Editing a minibinder against a bacterial PIN domain nuclease

The target was a bacterial PIN domain nuclease: MEPVKETVSGFLIDTHVLLWWLFDDPKLSGMAHDVIQMPDNTILVSSASGWEIATKYRLGKLPHAGEVARNLPSMLRKSRIGVLPITMEHALAAGALPGPHRDPFDRMLIAQGQIEGLPIVTSDHAFKQYPVKIIW

The starting binder was a helical protein of 69 residues: STPAERRAERRRLEPFAGFLIRIFALAARQTRDPEEKARFEQIVRDVARTIAESDDLPAIRRYFDSLLE

Predicted starting complex, target first:
């Protein structure tokens, strides 16, 4: 007989979902919005998304995200979004994923979702190629 | 700073104001403490007024940063 589990639901959001939520972008699906704002849900963003935001802002690919790039840790705390740090296990698993998917940020999220048992909130169909639960 | 630099800085502060307005409006909706609710609603109004009316961009940034702490 398994013990009754009082679990907080945990969800890993991708970088686009984070940005859409922070800026109230209508591209965010109704389900994703409801998951993120539910007080009982634990919402996590990977450290990889911080790396992606800083990189793309420097390259001019996120021109209006300057305050996010500058203030992300504080904005996450105020939003009650936790940070999922990258471990060596995550890094090795991301590098070892099968298939030709080349985006290193996506590979990291997939690996972290698999290892940590977290559903991933994303609109990207490419994540469905892997054994992770997708919310959209 | 030049007028172009000031316009660019204001454009960076506008999305930040939008975020602060959203977060404090959500907090106001979720709290059951009437004094907290009134305080959060006042912050929303103050952020909106500040970004619309103030020309002191460094003071705006300091105020907005203080709301993140």
């Amino acid at each position: 007989m398994e013990p009754v589990k009082e679990t907080v639901s945990g969800f890993l959001i991708d970088t686009h979902v984070l940005l859409w939520w922070l800026f109230d972008d209508p591209k965010l699906s109704g389900m994703a919005h409801d998951v993120i704002q539910m007080p009982d849900n634990t919402i996590l963003v990977s450290s990889a998304s911080g790396w992606e935001i800083a990189t793309k802002y420097r390259l001019g690919k996120l021109p209006h995200a300057g305050e996010v790039a500058r203030n992300l840790p504080s904005m996450l705390r105020k939003s009650r979004i936790g940070v999922l740090p990258i471990t060596m296990e995550h890094a090795l698993a991301a590098g070892a994923l099968p298939g030709p998917h080349r985006d290193p940020f996506d590979r990291m999220l997939i690996a972290q979702g698999q290892i940590e048992g977290l559903p991933i909130v994303t609109s990207d169909h490419a994540f469905k190629q892997y054994p992770v639960k997708i919310i959209w | 700073s030049t007028p172009a630099e000031r316009r660019a800085e204001r454009r960076r502060l506008e999305p930040f104001a939008g975020f602060l307005i959203r977060i404090f409006a959500l907090a106001a909706r979720q709290t059951r403490d009437p004094e907290e609710k009134a305080r959060f609603e006042q912050i929303v109004r103050d952020v909106a007024r500040t970004i619309a009316e103030s020309d002191d961009l460094p003071a705006i940034r300091r105020y907005f940063d203080s709301l993140l702490e």

The site combined hydrophobic target residues (Trp21, Leu22, Phe23 and Met75) with charged ones (Asp24, Glu67, Arg70 and Lys78), and the binder met it with its first and third helices. Every structure and binding outcome here was predicted by computation, and none was measured. Each round edited the current lead, the best binder so far.

Round 1 introduced R12K+F16H+R22N+L68I. In the binder's first helix, Arg12 and Phe16 had touched target Glu67, and Arg22 had hydrogen-bonded to the backbone of target Trp21. In the third, Leu68 had rested on target Asn71, Ser74 and Met75. When these edits entered the starting design, predicted binding was greatly weakened. No reliable pose emerged, and no single edit could be blamed.

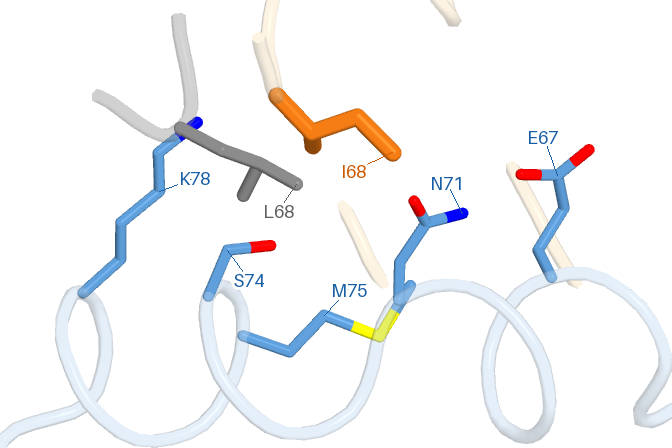
L68I beside target Asn71, Ser74 and Met75, with the old side chain gray, the new one orange and target residues blue. Only one of the repeated predictions is pictured each time, with dashes for its possible hydrogen bonds; some don't hold up in repeat predictions, and the text doesn't count them.

Round 2 tried R22E+R29N. Binder Arg22 had lain against target Asp24, while Arg29 had grazed target Gln37. The variant was predicted to be a much weaker binder than the current lead and could not be placed reliably. Glutamate probably lost arginine's hydrogen bond and brought a repelling charge toward Asp24.

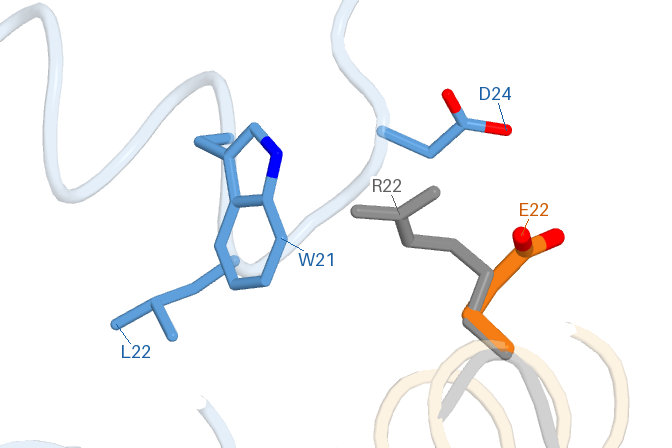
R22E, laid onto the earlier pose, near target Trp21, Leu22 and Asp24.

Round 3 made R29K+E69R. Binder Arg29 had brushed target Gln37, and the terminal Glu69 had hydrogen-bonded through its backbone to target Lys78. Against the target, the pair made for an essentially unchanged binder in prediction, and was not kept. Lys29 found no steady partner and Arg69 only skimmed target Arg77 and Lys78, suggesting that both side chains were peripheral.

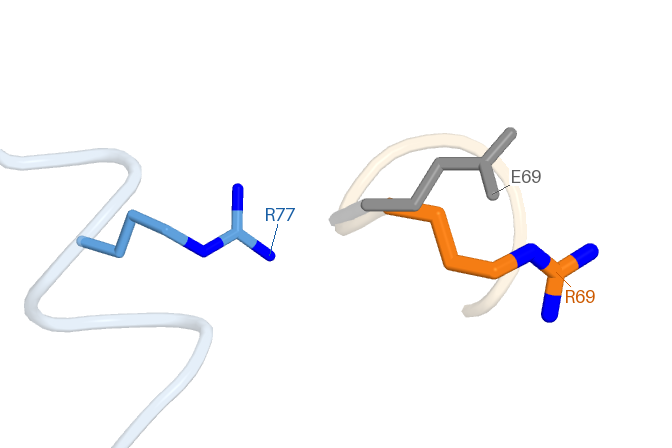
E69R near target Arg77.

Round 4 brought A27G+F40N to the first and second helices, where neither old residue had steadily touched the target. When the pair was introduced, predicted binding improved, and the variant became the current lead. Neither new residue made steady contact either, so the contacts did not explain the gain.

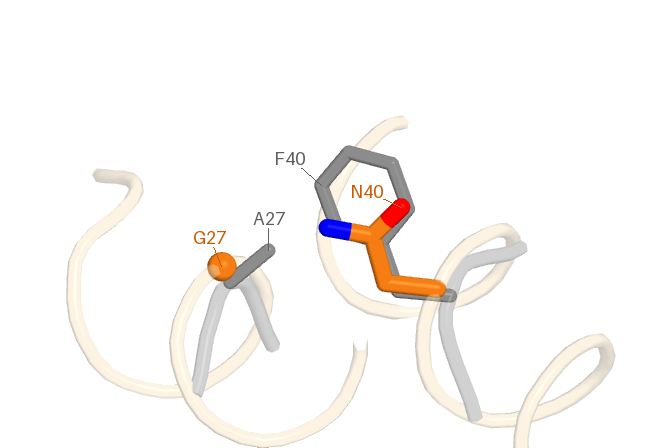
A27G and F40N, with no target residue close enough to draw.

Round 5 tested F19L+F24L. Binder Phe19 had sat against target Leu22 and Met75, and Phe24 against target Lys78. The variant was modelled as a far weaker binder than the current lead, with no dependable pose. Leucine is hydrophobic too, but may have failed to cover the surface occupied by one or both rings.

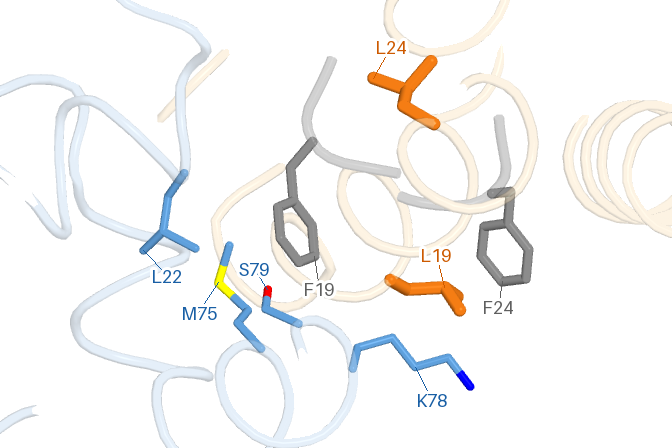
F19L and F24L, laid onto the earlier pose, near target Leu22, Met75 and Lys78.

Round 6 introduced F16H+R22Y. Binder Phe16 had leaned on target Glu67, and Arg22 had hydrogen-bonded to the backbones of target Trp21 and Leu22. The edits made for a much worse predicted binder, whose placement was uncertain. Tyrosine probably could not replace a charged group able to donate several hydrogen bonds, although His16 may have contributed.

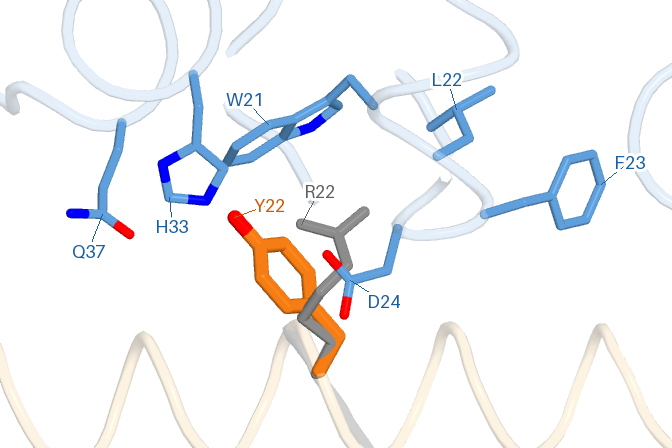
R22Y, laid onto the earlier pose, near target Trp21, Leu22 and Asp24.

Round 7 combined F19M+R22V+L26H+L68T. Binder Phe19 and Leu68 had shared target Met75, while Arg22 and Leu26 had shared target Trp21. When these edits entered the current lead, computed binding fell sharply, and no trustworthy complex formed. Disturbing both contacting helices together left the individual effects unresolved.

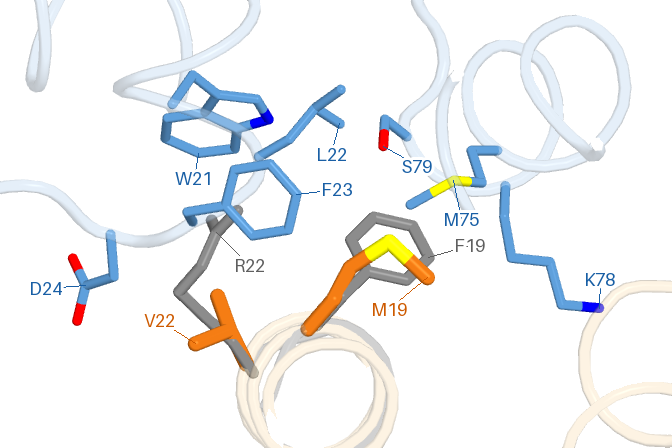
F19M and R22V, laid onto the earlier pose, near target Trp21, Leu22 and Met75.

Round 8 tried R29E+L68R. Binder Arg29 had just reached target Gln37, whereas Leu68 had nestled among target Asn71, Ser74 and Met75. The variant was expected to bind far more weakly than the current lead and had no reliable pose. A long, charged arginine probably suited leucine's seat poorly, especially near target Lys78, though Glu29 could have shared the blame.

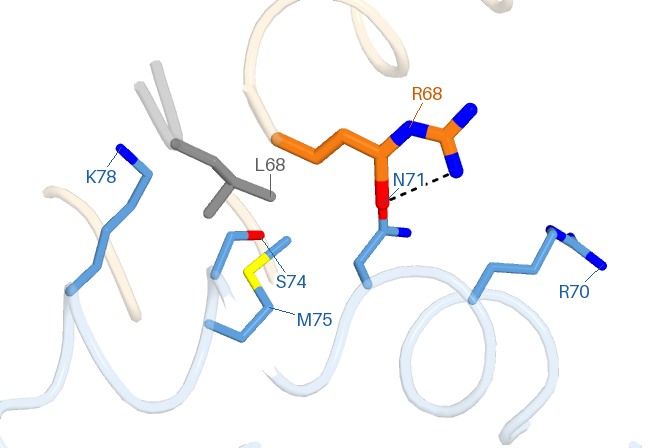
L68R among target Asn71, Ser74, Met75 and Lys78.

Round 9 made F16G+D65N+L67F+L68M. Binder Phe16 and Asp65 had lain near target Glu67, the Leu67 backbone had hydrogen-bonded to target Lys78, and Leu68 had touched target Met75. Against the target, the set made for a much worse binder in the model, without a credible pose. Glycine removes a side chain and tends to loosen helices, offering one possible cause.

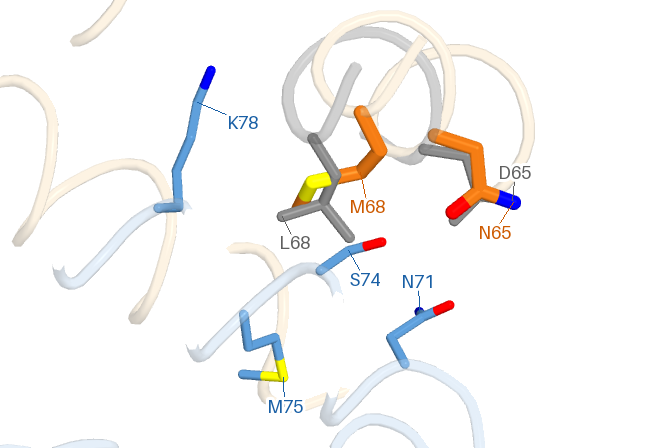
L68M and D65N, laid onto the earlier pose, near target Asn71, Ser74 and Met75.

Round 10 tested F19Y+R61E. Binder Phe19 had contacted target Leu22 and Met75, and Arg61, in the third helix, had formed a salt bridge with target Glu67 while lying near target Arg70. When the pair was introduced, predicted binding was essentially unchanged, and the current lead stood. Tyr19 kept the ring's contacts and added hydrogen bonds to target Ser79 and the Met75 backbone, but binder Leu26 left target Trp21. Glu61 paired with Arg70 while facing Glu67, apparently exchanging one attraction and repulsion for another.

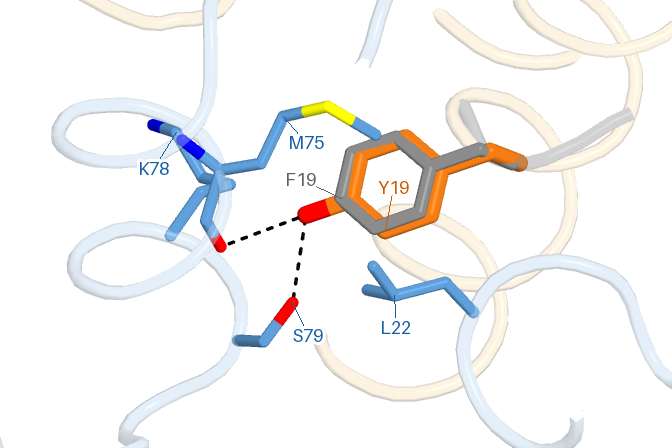
F19Y beside target Leu22, Met75 and Ser79.

Round 11 introduced R11A+R12Y+F16I+Q30K along the first helix. Binder Arg11 had lacked a steady partner, Arg12 and Phe16 had touched target Glu67, and Gln30 had met target Pro39. The variant was a weaker predicted binder than the current lead. Tyr12 and Ile16 both lay against Glu67, and Ile16 also reached target Met75. However, Lys30 approached the like charge of target Arg80 and binder Leu26 lost target Trp21, either of which might have outweighed the added contact.

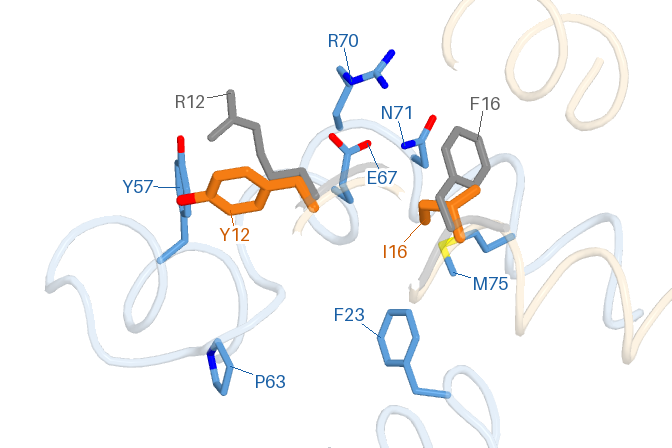
F16I and R12Y near target Phe23, Glu67 and Met75.

Round 12 combined F16R+L26Q+R61D+L68V. Binder Phe16 and Arg61 had engaged target Glu67, Leu26 had touched target Trp21 and Gln37, and Leu68 had met target Met75. The combination made for a far worse predicted binder that could not be positioned with confidence. Lost hydrophobic surface and an acid facing Glu67 were plausible causes.

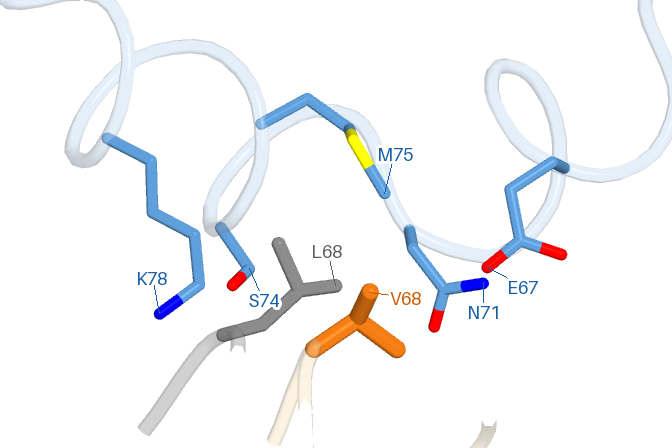
L68V beside target Asn71, Ser74 and Met75.

Round 13 tried R22W+I23N+F24E+E69D. Binder Arg22 had bonded to the target backbone, Ile23 and Phe24 had pressed against target Lys78, and Glu69 had grazed it. When these edits entered the current lead, modelled binding was greatly weakened, leaving no dependable pose. The first helix had probably lost both hydrogen bonds and nonpolar contact with the lysine's hydrocarbon stem.

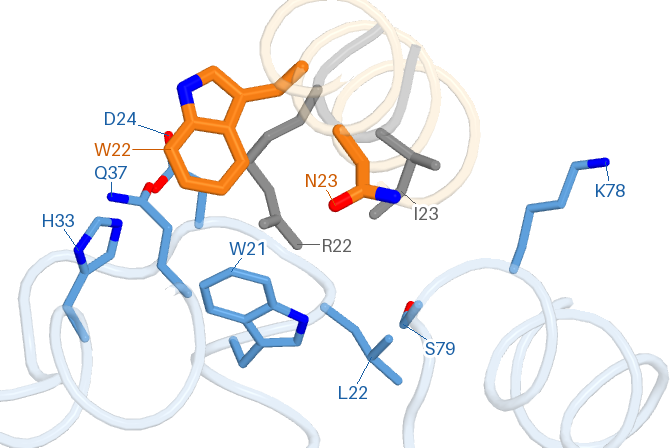
R22W and I23N, laid onto the earlier pose, near target Trp21, Asp24, Lys78 and Ser79.

Round 14 made R12Q+F19M+R61K+E69K. Binder Phe19 had rested on target Leu22 and Met75, Arg61 had paired with target Glu67, and Arg12 and Glu69 had made only glancing contacts. The variant was predicted to be a much stronger binder than the current lead, and replaced it.

The pose shifted. Met19 now touched target Leu22, Phe23 and Val68, binder Ile23 gained target Leu22 and Met75, and binder Leu26 traded target Gln37 for Ile36. Lys61 kept the salt bridge, while Gln12 and Lys69 made little or no contact. Binder Pro15 left target Phe23, and binder Leu67 lost its backbone hydrogen bond. Flexible methionine may have let the helix settle more closely, although its effect was not isolated, and it had not rescued the different combination in round 7.

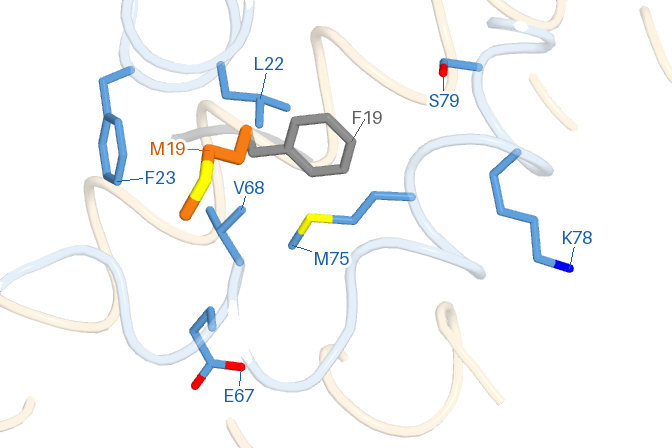
F19M among target Leu22, Phe23, Val68 and Met75.

Round 15 tested L67K+K69R at the binder's C-terminal end, where both old residues had lightly touched target Lys78. Against the target, the pair made for an unchanged binder in prediction and was dropped. Both new residues still made only glancing contacts, which probably explained the indifference.

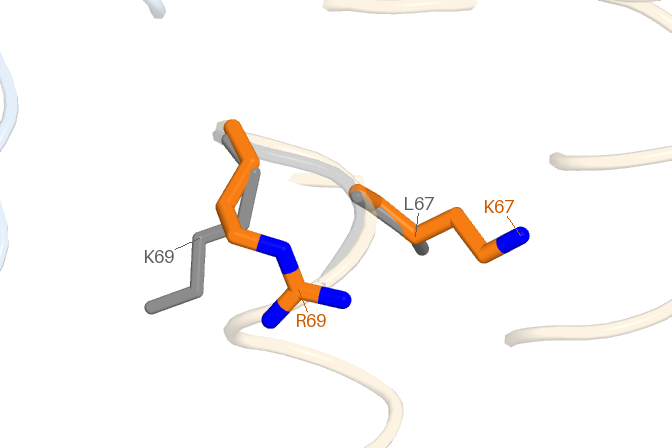
K69R and L67K, with no target residue close enough to draw.

Round 16 introduced P15I+Q30K. Binder Pro15 had been without a steady partner, while Gln30 had hydrogen-bonded to the backbones of target Met38 and Pro39. When the pair was introduced, predicted binding improved, and both edits were carried forward. Ile15 reached target Phe23, and Lys30 bonded to the backbones of target Ile36, Met38 and Asn41 while lying along Pro39 and Arg80. Binder Leu26 also regained target Gln37. Added hydrophobic contact and an amino group among backbone carbonyls could each have helped. Lys30 had lacked those bonds in round 11, suggesting that they depended on the shifted pose.

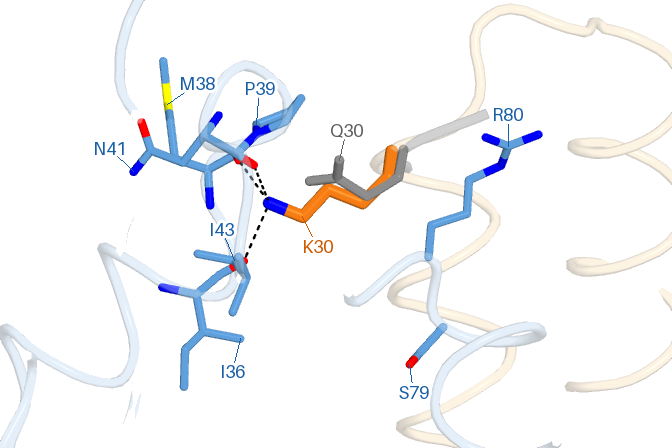
Q30K beside target Ile36, Met38, Pro39, Asn41 and Arg80.

Round 17 tried L26H+L68S. Binder Leu26 had been surrounded by target Trp21, Ile36, Gln37, Ser79 and Ile81, and Leu68 had covered target Asn71, Ser74 and Met75. The variant was computed to be a far weaker binder than the current lead. His26 hydrogen-bonded to the Ile36 and Ser79 backbones but lost Ile81, and Ser68 bonded to Asn71 but lost Met75. The new polar bonds apparently did not repay the lost hydrophobic burial.

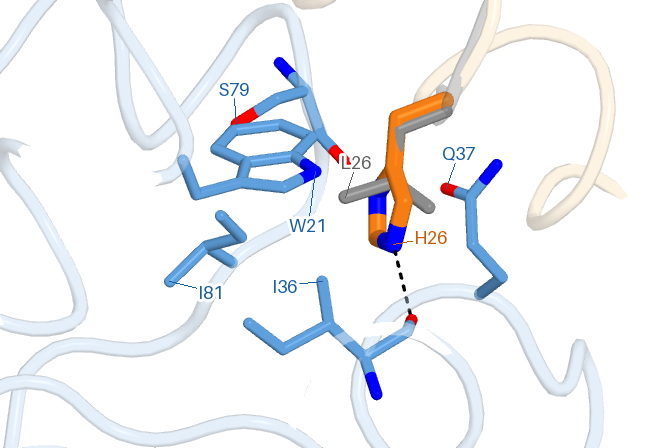
L26H among target Trp21, Ile36, Ser79 and Ile81.

Round 18 made F16M+L26W. Binder Phe16 had leaned on target Glu67, and Leu26 had reached target Ile81 within its pocket. The pair made for a much worse predicted binder. Met16 kept Glu67, but Trp26 lost Ile81, and binder Lys30 lost its bond to target Ile36. Tryptophan was probably too bulky to sit as leucine had.

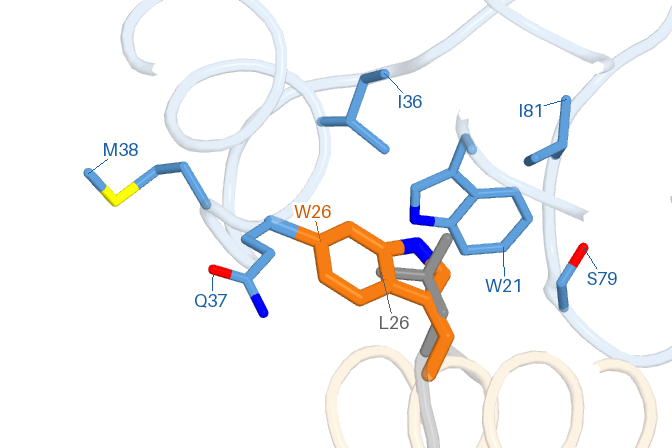
L26W among target Trp21, Ile36, Gln37 and Ile81.

Round 19 tested L26W+T31D. Binder Leu26 had occupied the same pocket, and Thr31, in the following loop, had touched target Arg80. When these edits entered the current lead, predicted binding was greatly weakened. Asp31 formed a salt bridge with Arg80, but Trp26 missed target Gln37 and Ile81, and binder Arg22 and Lys30 lost bonds to the backbones of target Leu22 and Ile36, respectively. A repeated loss with a different companion edit pointed toward tryptophan as the cause.

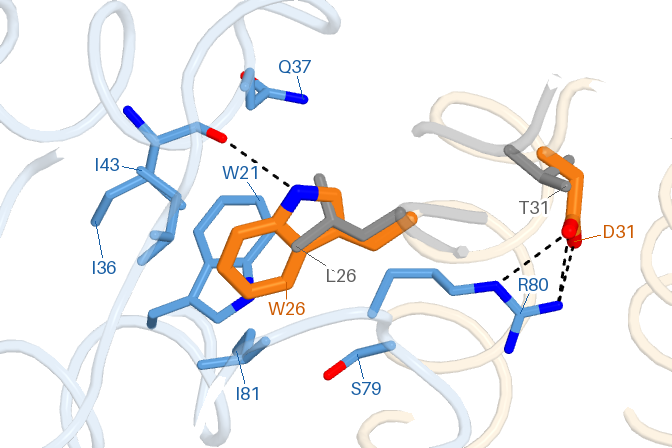
L26W and T31D near target Trp21, Ile36, Arg80 and Ile81.

The best design came from round 16, carried R12Q+P15I+F19M+A27G+Q30K+F40N+R61K+E69K, and was predicted to bind far better than the start, with a confidently modelled interface. Its sequence was: STPAERRAERRQLEIFAGMLIRIFALGARKTRDPEEKARNEQIVRDVARTIAESDDLPAIKRYFDSLLK

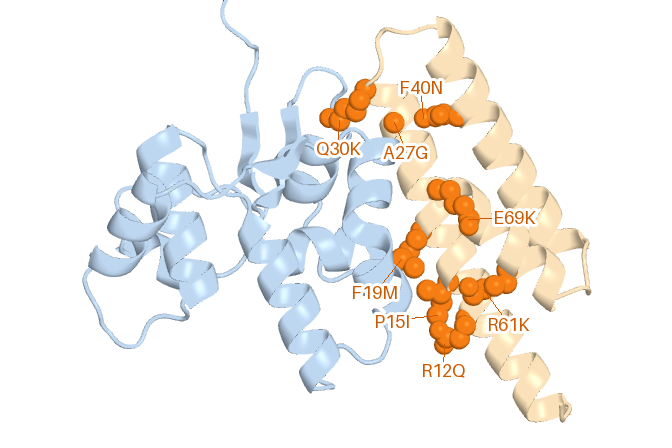
The final complex, with the target pale blue, the binder pale orange and side chains changed from the start as orange spheres.

For this target, the predictions favored a hydrophobic helical face with basic residues bonding to the target backbone. Binder Ile15, Met19 and Ile23 covered the patch around target Leu22, Phe23 and Met75, with binder Phe16 and Phe24 against target Glu67 and Lys78. Leucine suited binder position 26, between target Trp21, Ile36 and Ile81, and position 68, beside target Met75. Binder Arg22 supplied hydrogen bonds to the target backbone and a salt bridge to target Asp24, binder Lys30 bonded around target Met38, and binder Lys61 paired with target Glu67.

The predictions disfavored replacing binder Arg22 or Leu68, putting polar or bulky residues at position 26, and trading hydrophobic contact for hydrogen bonds, whereas positions 67 and 69 tolerated basic replacements. Because edits always came in groups, each of these preferences remained an inference.